# An antibody Fv against a DUF488 family protein

The binder covers a helical face of a DUF488 family protein, where exposed hydrophobic side chains lie among charged and polar ones, and reaches onto a glycine-rich loop near the C terminus.

Target: MDRVLRMKRVYDPPAGDDGHRVLVDRLWPRGLAKEAARVDEWPKEVTPSTELRKWYHEDPDGRRDEFTRRYLHELDGPDQQAGLARLWAALGRGPVTLLTSAKDVAHSHVPVLVSVLEGKPGSGGHGGRPHGGGPKS

Starting Fv: VH: EVQLQQSGPELVKPGASVKISCKTSGYTFTDYLMYWVKQSLGKSLEWIGGNYPISGKTTYKQFFKGKATLTVDKSSSTAYMELRSLTSEDSAVYYCARTRLSRSGVFDFWGQGTSVTVSS VL: DIVMTQSQKFMSTSVGDRVSVTCKSSQNIYFYLAWYQQKPGQSPKALIYSASTRASGVPDHFTGSGSGTDFTLTISNVQSADLAEYFCQQGNLFPVTFGGGTKLEIK

Here is the predicted structure of the unmutated complex.
């Protein structure tokens, strides 16, 4: 069974094929009622720390590679590994859609998390996704 | 303290099978991946394959399909590798090693190794 | 498969020296590179991952650098306890692959 993993802005309307809808932001989206969002899971432990997020946003273009490295390091912790394991298990049960309020999803933390989840055994060669635009540098 | 304790050395005849165990402690077994690595005398490390214990899914490097069978027992937090139809080319030290889901790619804790010697 | 090449099979150095072990990948692996130390008769021990992040408990005289295809493990102020073989390993694509190793000898 092929795993289906998607990224989407939380403000985009829910779709029938979203499957399990997972909010991967540390804070709840402004102006969005919980009933309207249709979020099935909110694993804050797999999101970047507030400190790392603020640091990244001071210079996203210059800090992308180091942000990715630090975020991967944060994901090494036991709570983070437990959260990742639950998301992996959800992917075995059906489609998963990762949701964020980030305006530019491609330059957010979400592609890093997608690369982590797609790199598990049985997924095939999914490396390299966290480097979202080639040598931008 | 994370520990991976492997079963002891095996001295066996060609054609036999061996089953190596890797008992874990100090962490939640189902939250991590377990990989197996072969190291022949004087040679580099070769990845054999691995398990994701929460699902029981396995993956193998193509060369090792049919040679190795990887299993887990969640209740005892133990991973196993069975090597079948042994030949002298299977003589090596075999390691279990834990890796993280975070795609850091590192094998952060290793068993002590299990020596398998195949001699006629 | 991604081929990892450590062109220096053996290196000799003296206590107090600075030594660099190199590793080259056959294609871009970004920063998904780990270094391991294996002392005689022991299992490998992780030193560096993500090219430059030291594993827990690893002394700061080990530093990793590089990205893309060219990577370096630098051992500053070499100590007698650093006598070992050093392996690089890529974690970008399956199958996971290792370099051939570099044996560090101390004069």
């Amino acid at each position: 069974m092929d795993r289906v993993l998607r990224m989407k802005r939380v403000y985009d309307p829910p779709a029938g094929d979203d499957g399990h809808r997972v909010l991967v932001d540390r804070l709840w989206p402004r102006g969005l009622a919980k009933e309207a969002a249709r979020v099935d899971e909110w694993p804050k432990e797999v999101t970047p720390s507030t400190e790392l997020r603020k640091w990244y946003h001071e210079d996203p273009d210059g800090r992308r590679d180091e942000f990715t490295r630090r975020y991967l390091h944060e994901l090494d912790g036991p709570d983070q590994q437990a959260g990742l394991a639950r998301l992996w298990a959800a992917l075995g049960r059906g489609p998963v859609t990762l949701l964020t309020s980030a305006k530019d999803v491609a330059h957010s933390h979400v592609p890093v998390l997608v690369s982590v989840l797609e790199g598990k055994p049985g997924s095939g060669g999914h490396g390299g996704r966290p480097h979202g635009g080639g040598p931008k540098s | 303290e994370v520990q991976l304790q492997q079963s002891g050395p095996e001295l066996v005849k060609p054609g036999a099978s061996v089953k190596i165990s890797c008992k874990t402690s100090g962490y939640t077994f189902t939250d991590y991946l377990m990989y197996w690595v072969k190291q022949s005398l004087g040679k580099s490390l070769e990845w054999i394959g691995g398990n994701y214990p929460i699902s029981g899914k396995t993956t193998y490097k193509q060369f090792f399909k049919g040679k190795a069978t990887l299993t887990v027992d969640k209740s005892s937090s133990t991973a196993y590798m069975e090597l079948r139809s042994l030949t002298s080319e299977d003589s090596a030290v075999y390691y279990c090693a834990r890796t993280r889901l975070s795609r850091s790619g590192v094998f952060d804790f290793w068993g002590q190794g299990t020596s398998v010697t195949v001699s006629s | 498969d991604i081929v990892m090449t450590q062109s220096q099979k053996f290196m000799s150095t003296s206590v107090g020296d600075r030594v660099s072990v190199t590793c080259k990948s056959s294609q871009n692996i970004y920063f998904y590179l780990a270094w391991y130390q294996q002392k005689p008769g022991q299992s490998p021990k992780a030193l560096i991952y993500s090219a430059s992040t030291r594993a827990s408990g690893v002394p700061d005289h080990f530093t990793g650098s590089g990205s893309g295809t060219d990577f370096t493990l630098t051992i500053s102020n070499v100590q007698s306890a650093d006598l070992a073989e050093y392996f690089c390993q890529q974690g970008n694509l399956f199958p996971v692959t290792f370099g051939g190793g570099t044996k560090l000898e101390i004069k």

Binder residues carry HC (heavy chain) or LC (light chain), and unprefixed residues are the target's. Numbering is sequential along each chain. Structures and outcomes are computed rather than measured, with each effect inferred by comparing predicted interfaces. Each variant is built on and judged against the best design so far, the baseline.

## LC Y30R + LC F31Q

In CDR-L1, LC Y30 grazes G128, while LC F31 lies against T68, R69 and L72. Together, the mutations are a large predicted regression. No reliable pose emerges, and the blame cannot be divided between them.

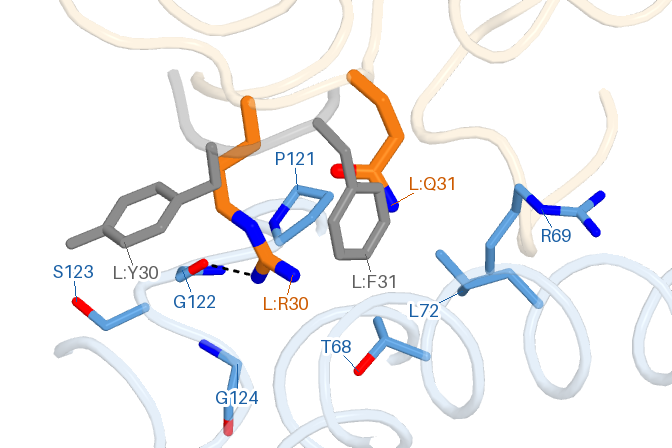
LC Y30R + LC F31Q near target T68, R69 and L72, with old side chains gray, new ones orange and target residues blue. The close-ups each come from a single predicted structure, whose polar contacts are dashed; the text follows the consensus of the predictions, so the two can differ.

## LC Y32W + LC T53N

LC Y32 in CDR-L1 contacts L72 and P130, and LC T53 in CDR-L2 brushes R69 and H73. The pair is predicted to be strongly unfavorable for binding. The model finds no convincing placement. Tryptophan may be too bulky, but neither mutation is isolated.

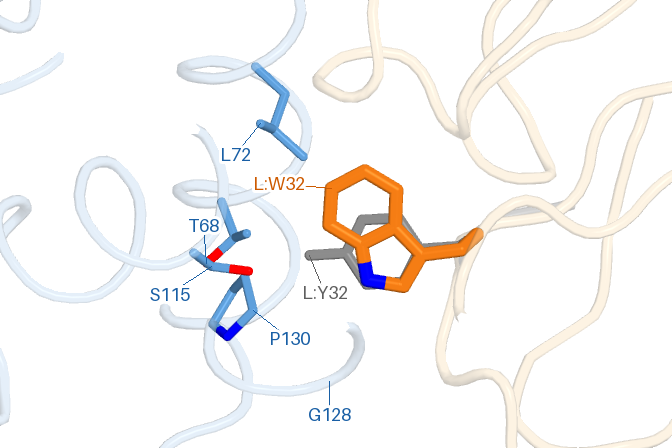
LC Y32W, laid onto the earlier pose, near target L72 and P130.

## LC F31R

Here the ring resting on T68, R69 and L72 alone becomes arginine. Predicted binding is greatly diminished. The pose is again uncertain, but trading a hydrophobic ring for a positive charge beside R69 is a plausible cause.

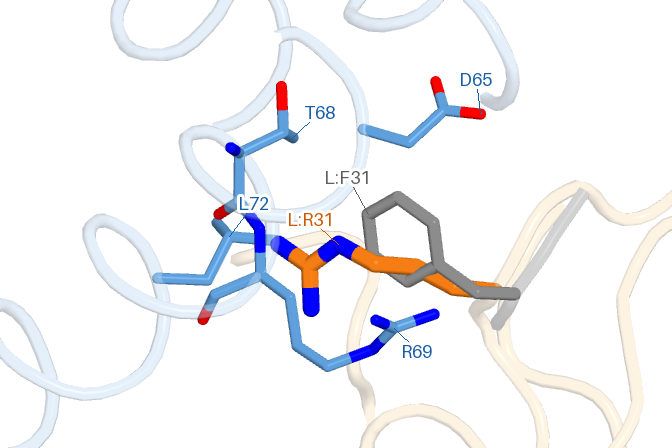
LC F31R, laid onto the earlier pose, near target T68, R69 and L72.

## LC S50Y

LC S50 in CDR-L2 sits against R69. With tyrosine there, the model expects binding to rise. The ring spans R69, L72 and H73, the pose shifts, and framework LC Y49 gains packing against H73. The broader coverage probably helps in this background, and the variant becomes the baseline.

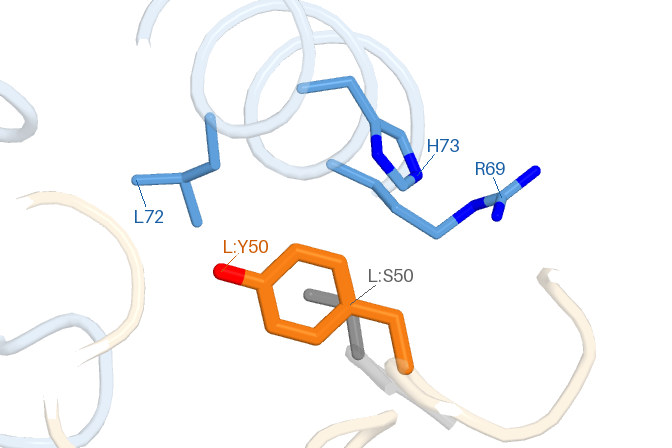
LC S50Y with target R69, L72 and H73.

## LC Y32H

LC Y32 now touches L72, G122 and H126, hydrogen-bonding to the last. The histidine variant is a weaker predicted binder than the baseline. It keeps the H126 bond and adds one to the G122 backbone but loses L72, suggesting that polar contacts do not repay the lost packing here.

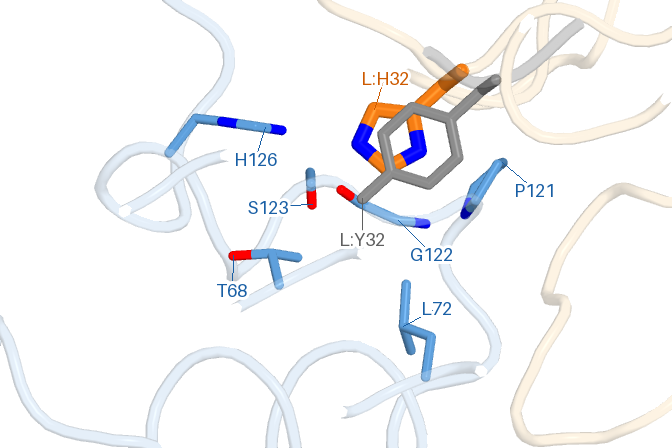
LC Y32H with target L72, G122 and H126.

## HC Y52F

HC Y52 in CDR-H2 leans on W88 and G119 and hydrogen-bonds to the G119 backbone. Removing its hydroxyl brings essentially no predicted change. In a shifted pose, phenylalanine gives up G119 and contacts A85 and W88, so the hydroxyl looks dispensable. The baseline stands.

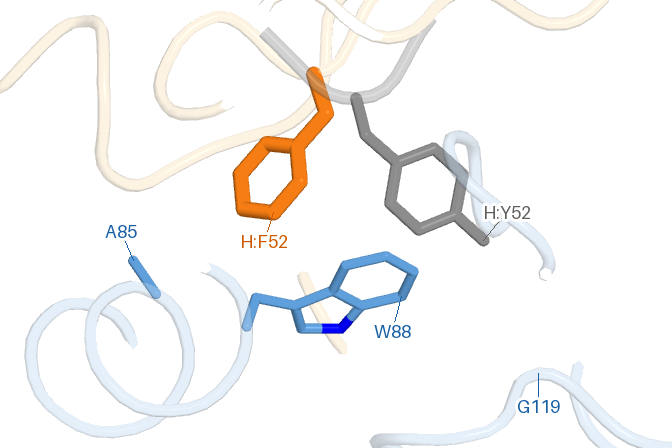
HC Y52F with target A85, W88 and G119.

## HC K57E + LC V96L

HC K57 in CDR-H2 holds a positive charge near R3, while LC V96 in CDR-L3 has no consistent target contact. The pair is favorable for predicted binding and is carried forward. HC E57 forms a salt bridge with R3, and LC L96 just reaches P121. Turning repulsion into attraction is an appealing explanation, though either mutation could contribute.

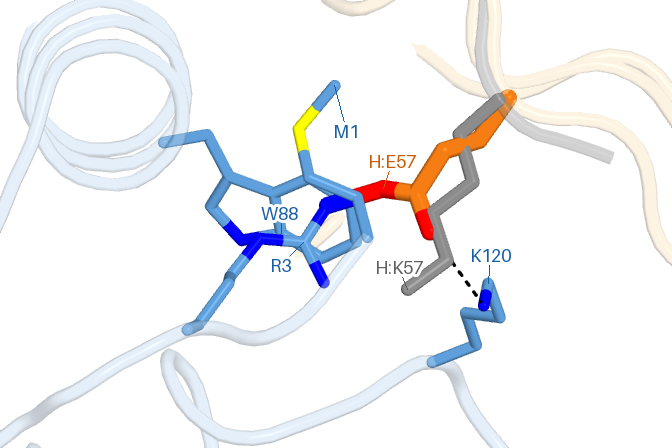
HC K57E with target R3, W88 and K120.

## HC R103Q

Here the mutation is in CDR-H3, where HC R103 lies along S115, V116 and P121. Modelled binding is enhanced, and the variant becomes the baseline. Glutamine instead meets D76 and hydrogen-bonds to it, while HC S102 gains a bond to Q81. The shorter, neutral side chain seems to seat the loop better against the helical face.

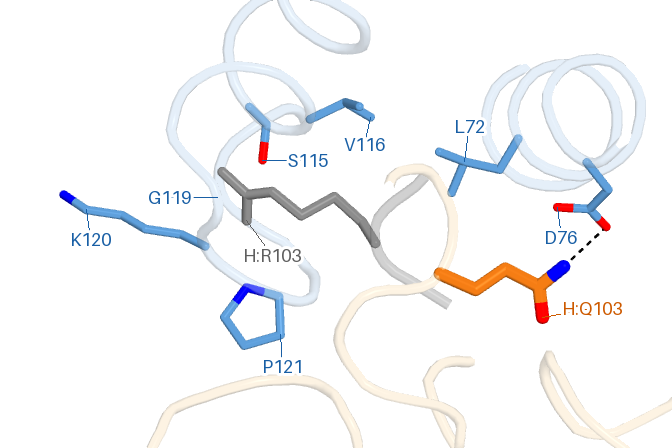
HC R103Q with target D76, S115, V116 and P121.

## LC F31L

LC F31 now covers H126 as well as T68, R69 and L72. With leucine, the model expects binding to fall. Only a glancing contact with R69 remains, and LC Y32 loses L72 and G122. Hydrophobicity alone apparently cannot replace the broad, flat ring.

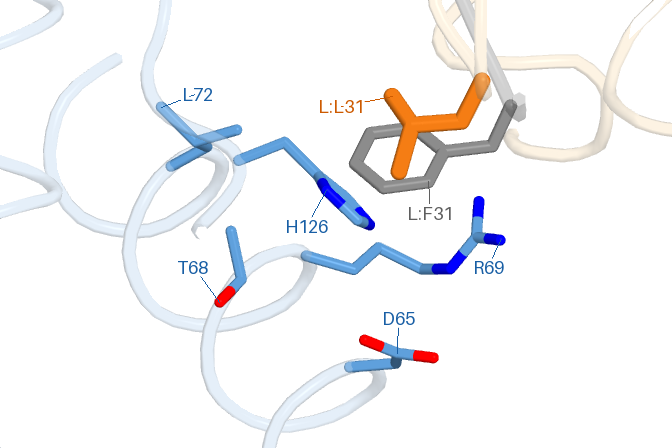
LC F31L with target T68, R69, L72 and H126.

## LC Y50S

LC Y50 spans R69, L72 and H73. The variant restoring serine is a stronger predicted binder and becomes the baseline. Serine touches only R69, but HC S102 and HC Q103 gain hydrogen bonds to the backbones of L75 and L72 respectively, and HC S55 gains one to W88. Since tyrosine won earlier, the preference evidently depends on background. With HC Q103 present, a small residue may let CDR-H3 settle closer.

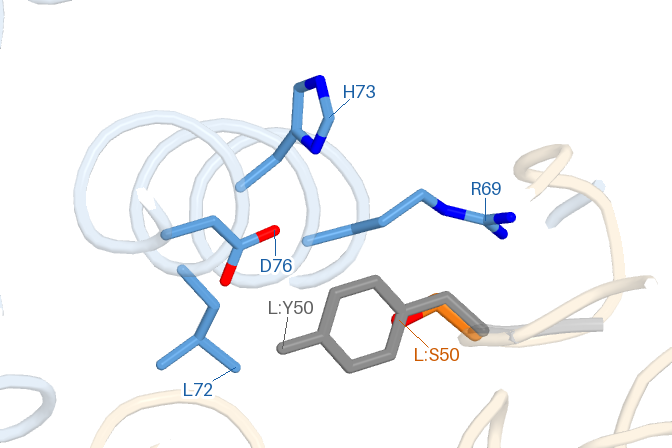
LC Y50S with target R69, L72 and H73.

## HC S104D

HC S104 in CDR-H3 skims K120 and P121. Aspartate is a predicted regression from the baseline. It finds no stable partner, not even K120, and the bond from HC S55 to W88 disappears. An unpaired charge at the interface may be the cost.

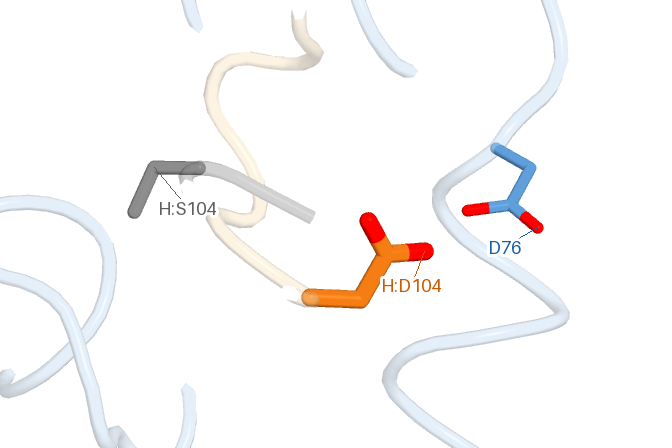
HC S104D near target D76, with the old binder laid onto the new pose.

## LC L93A

LC L93 in CDR-L3 makes only slight contact with P121. Alanine is about neutral for predicted binding and is not kept. It grazes P121 too, so the larger side chain probably contributes little.

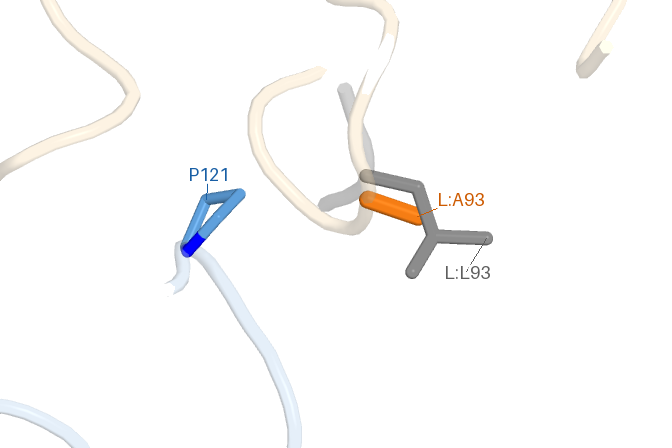
LC L93A with target P121.

## LC F31I

Here isoleucine replaces the ring lying across T68, R69 and L72. Predicted binding is sharply diminished. Only R69 stays in contact, and LC Y30 and LC N92 each lose a contact with S123. As with leucine, a branched side chain seems unable to cover the patch, though the contacts do not clearly explain the larger penalty.

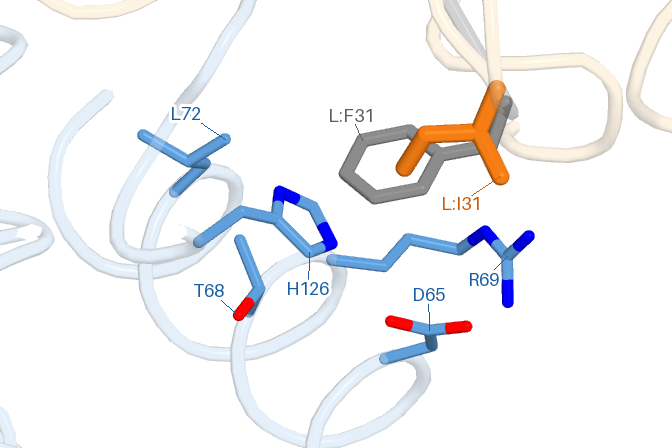
LC F31I with target T68, R69 and L72.

## LC N92Q

LC N92 in CDR-L3 hydrogen-bonds to the side chain and backbone of S123. With glutamine, the model expects binding roughly to hold. A backbone-to-backbone bond with G122 takes over, suggesting that this loop can be held in more than one way. The baseline is unchanged.

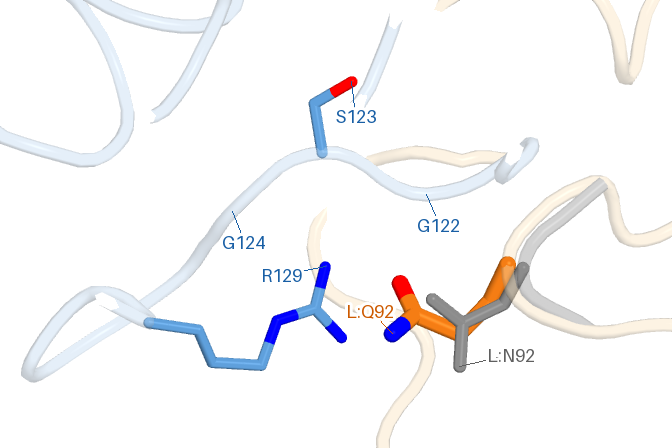
LC N92Q with target G122 and S123.

## HC E57D

HC E57 pairs with R3 and hydrogen-bonds to W88. The aspartate variant is much like the baseline in predicted binding and is not adopted. The salt bridge survives while the W88 bond goes, so charge probably matters more than reach.

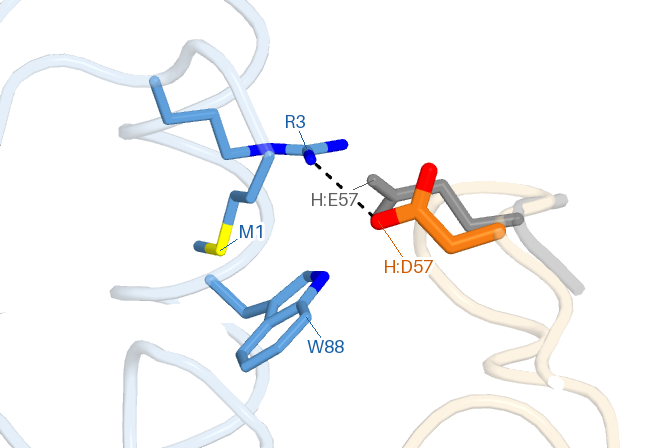
HC E57D with target R3 and W88.

## LC Y30L

LC Y30 in CDR-L1 now rests against S123. Leucine brings no appreciable predicted change and is not kept. It only brushes S123 and H126, suggesting that this position does not need a ring.

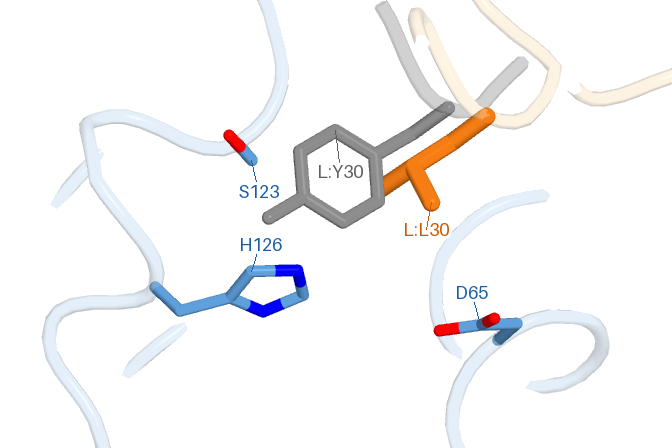
LC Y30L with target S123 and H126.

## The resulting design

The best design carries HC K57E + HC R103Q + LC V96L, with LC S50 restored. It is predicted to bind far better than the starting Fv, and its interface is modelled with confidence.

Final Fv: VH: EVQLQQSGPELVKPGASVKISCKTSGYTFTDYLMYWVKQSLGKSLEWIGGNYPISGETTYKQFFKGKATLTVDKSSSTAYMELRSLTSEDSAVYYCARTRLSQSGVFDFWGQGTSVTVSS VL: DIVMTQSQKFMSTSVGDRVSVTCKSSQNIYFYLAWYQQKPGQSPKALIYSASTRASGVPDHFTGSGSGTDFTLTISNVQSADLAEYFCQQGNLFPLTFGGGTKLEIK

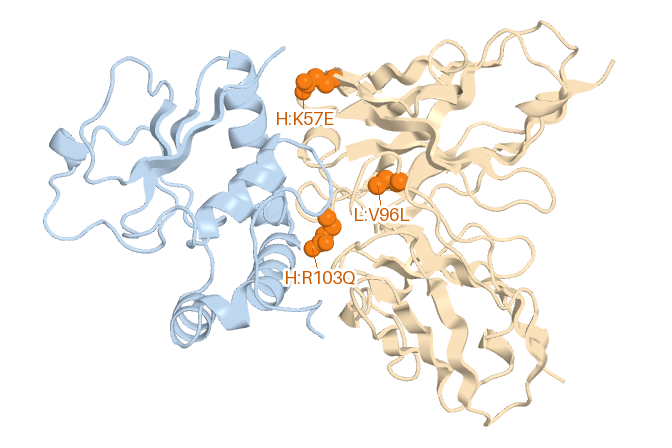
The final complex, with the target pale blue, the binder pale orange and side chains differing from the start as orange spheres.

## What this target wants

Above all, the predictions favor phenylalanine at LC 31, across T68, R69 and L72. They also favor glutamine over arginine at HC 103, bonding to D76 and the L72 backbone, and tyrosine over histidine at LC 32. Once HC Q103 is present, serine beats tyrosine at LC 50. Either acidic residue suits HC 57 opposite R3, although the gain from glutamate is seen only together with LC V96L.

HC R100, HC L101 and HC S102 together cover L75, D76, Q81, L84 and A85, while LC Y49 bonds to H73 and D76. These contacts look central but are untested by mutation. Either tyrosine or phenylalanine serves at HC 52 against W88, and LC 30, LC 92 and LC 93 tolerate the single mutations tried.

The predictions argue against arginine or branched aliphatic residues at LC 31, against aspartate at HC 104, and against assuming that more contacts from one side chain make a better interface overall.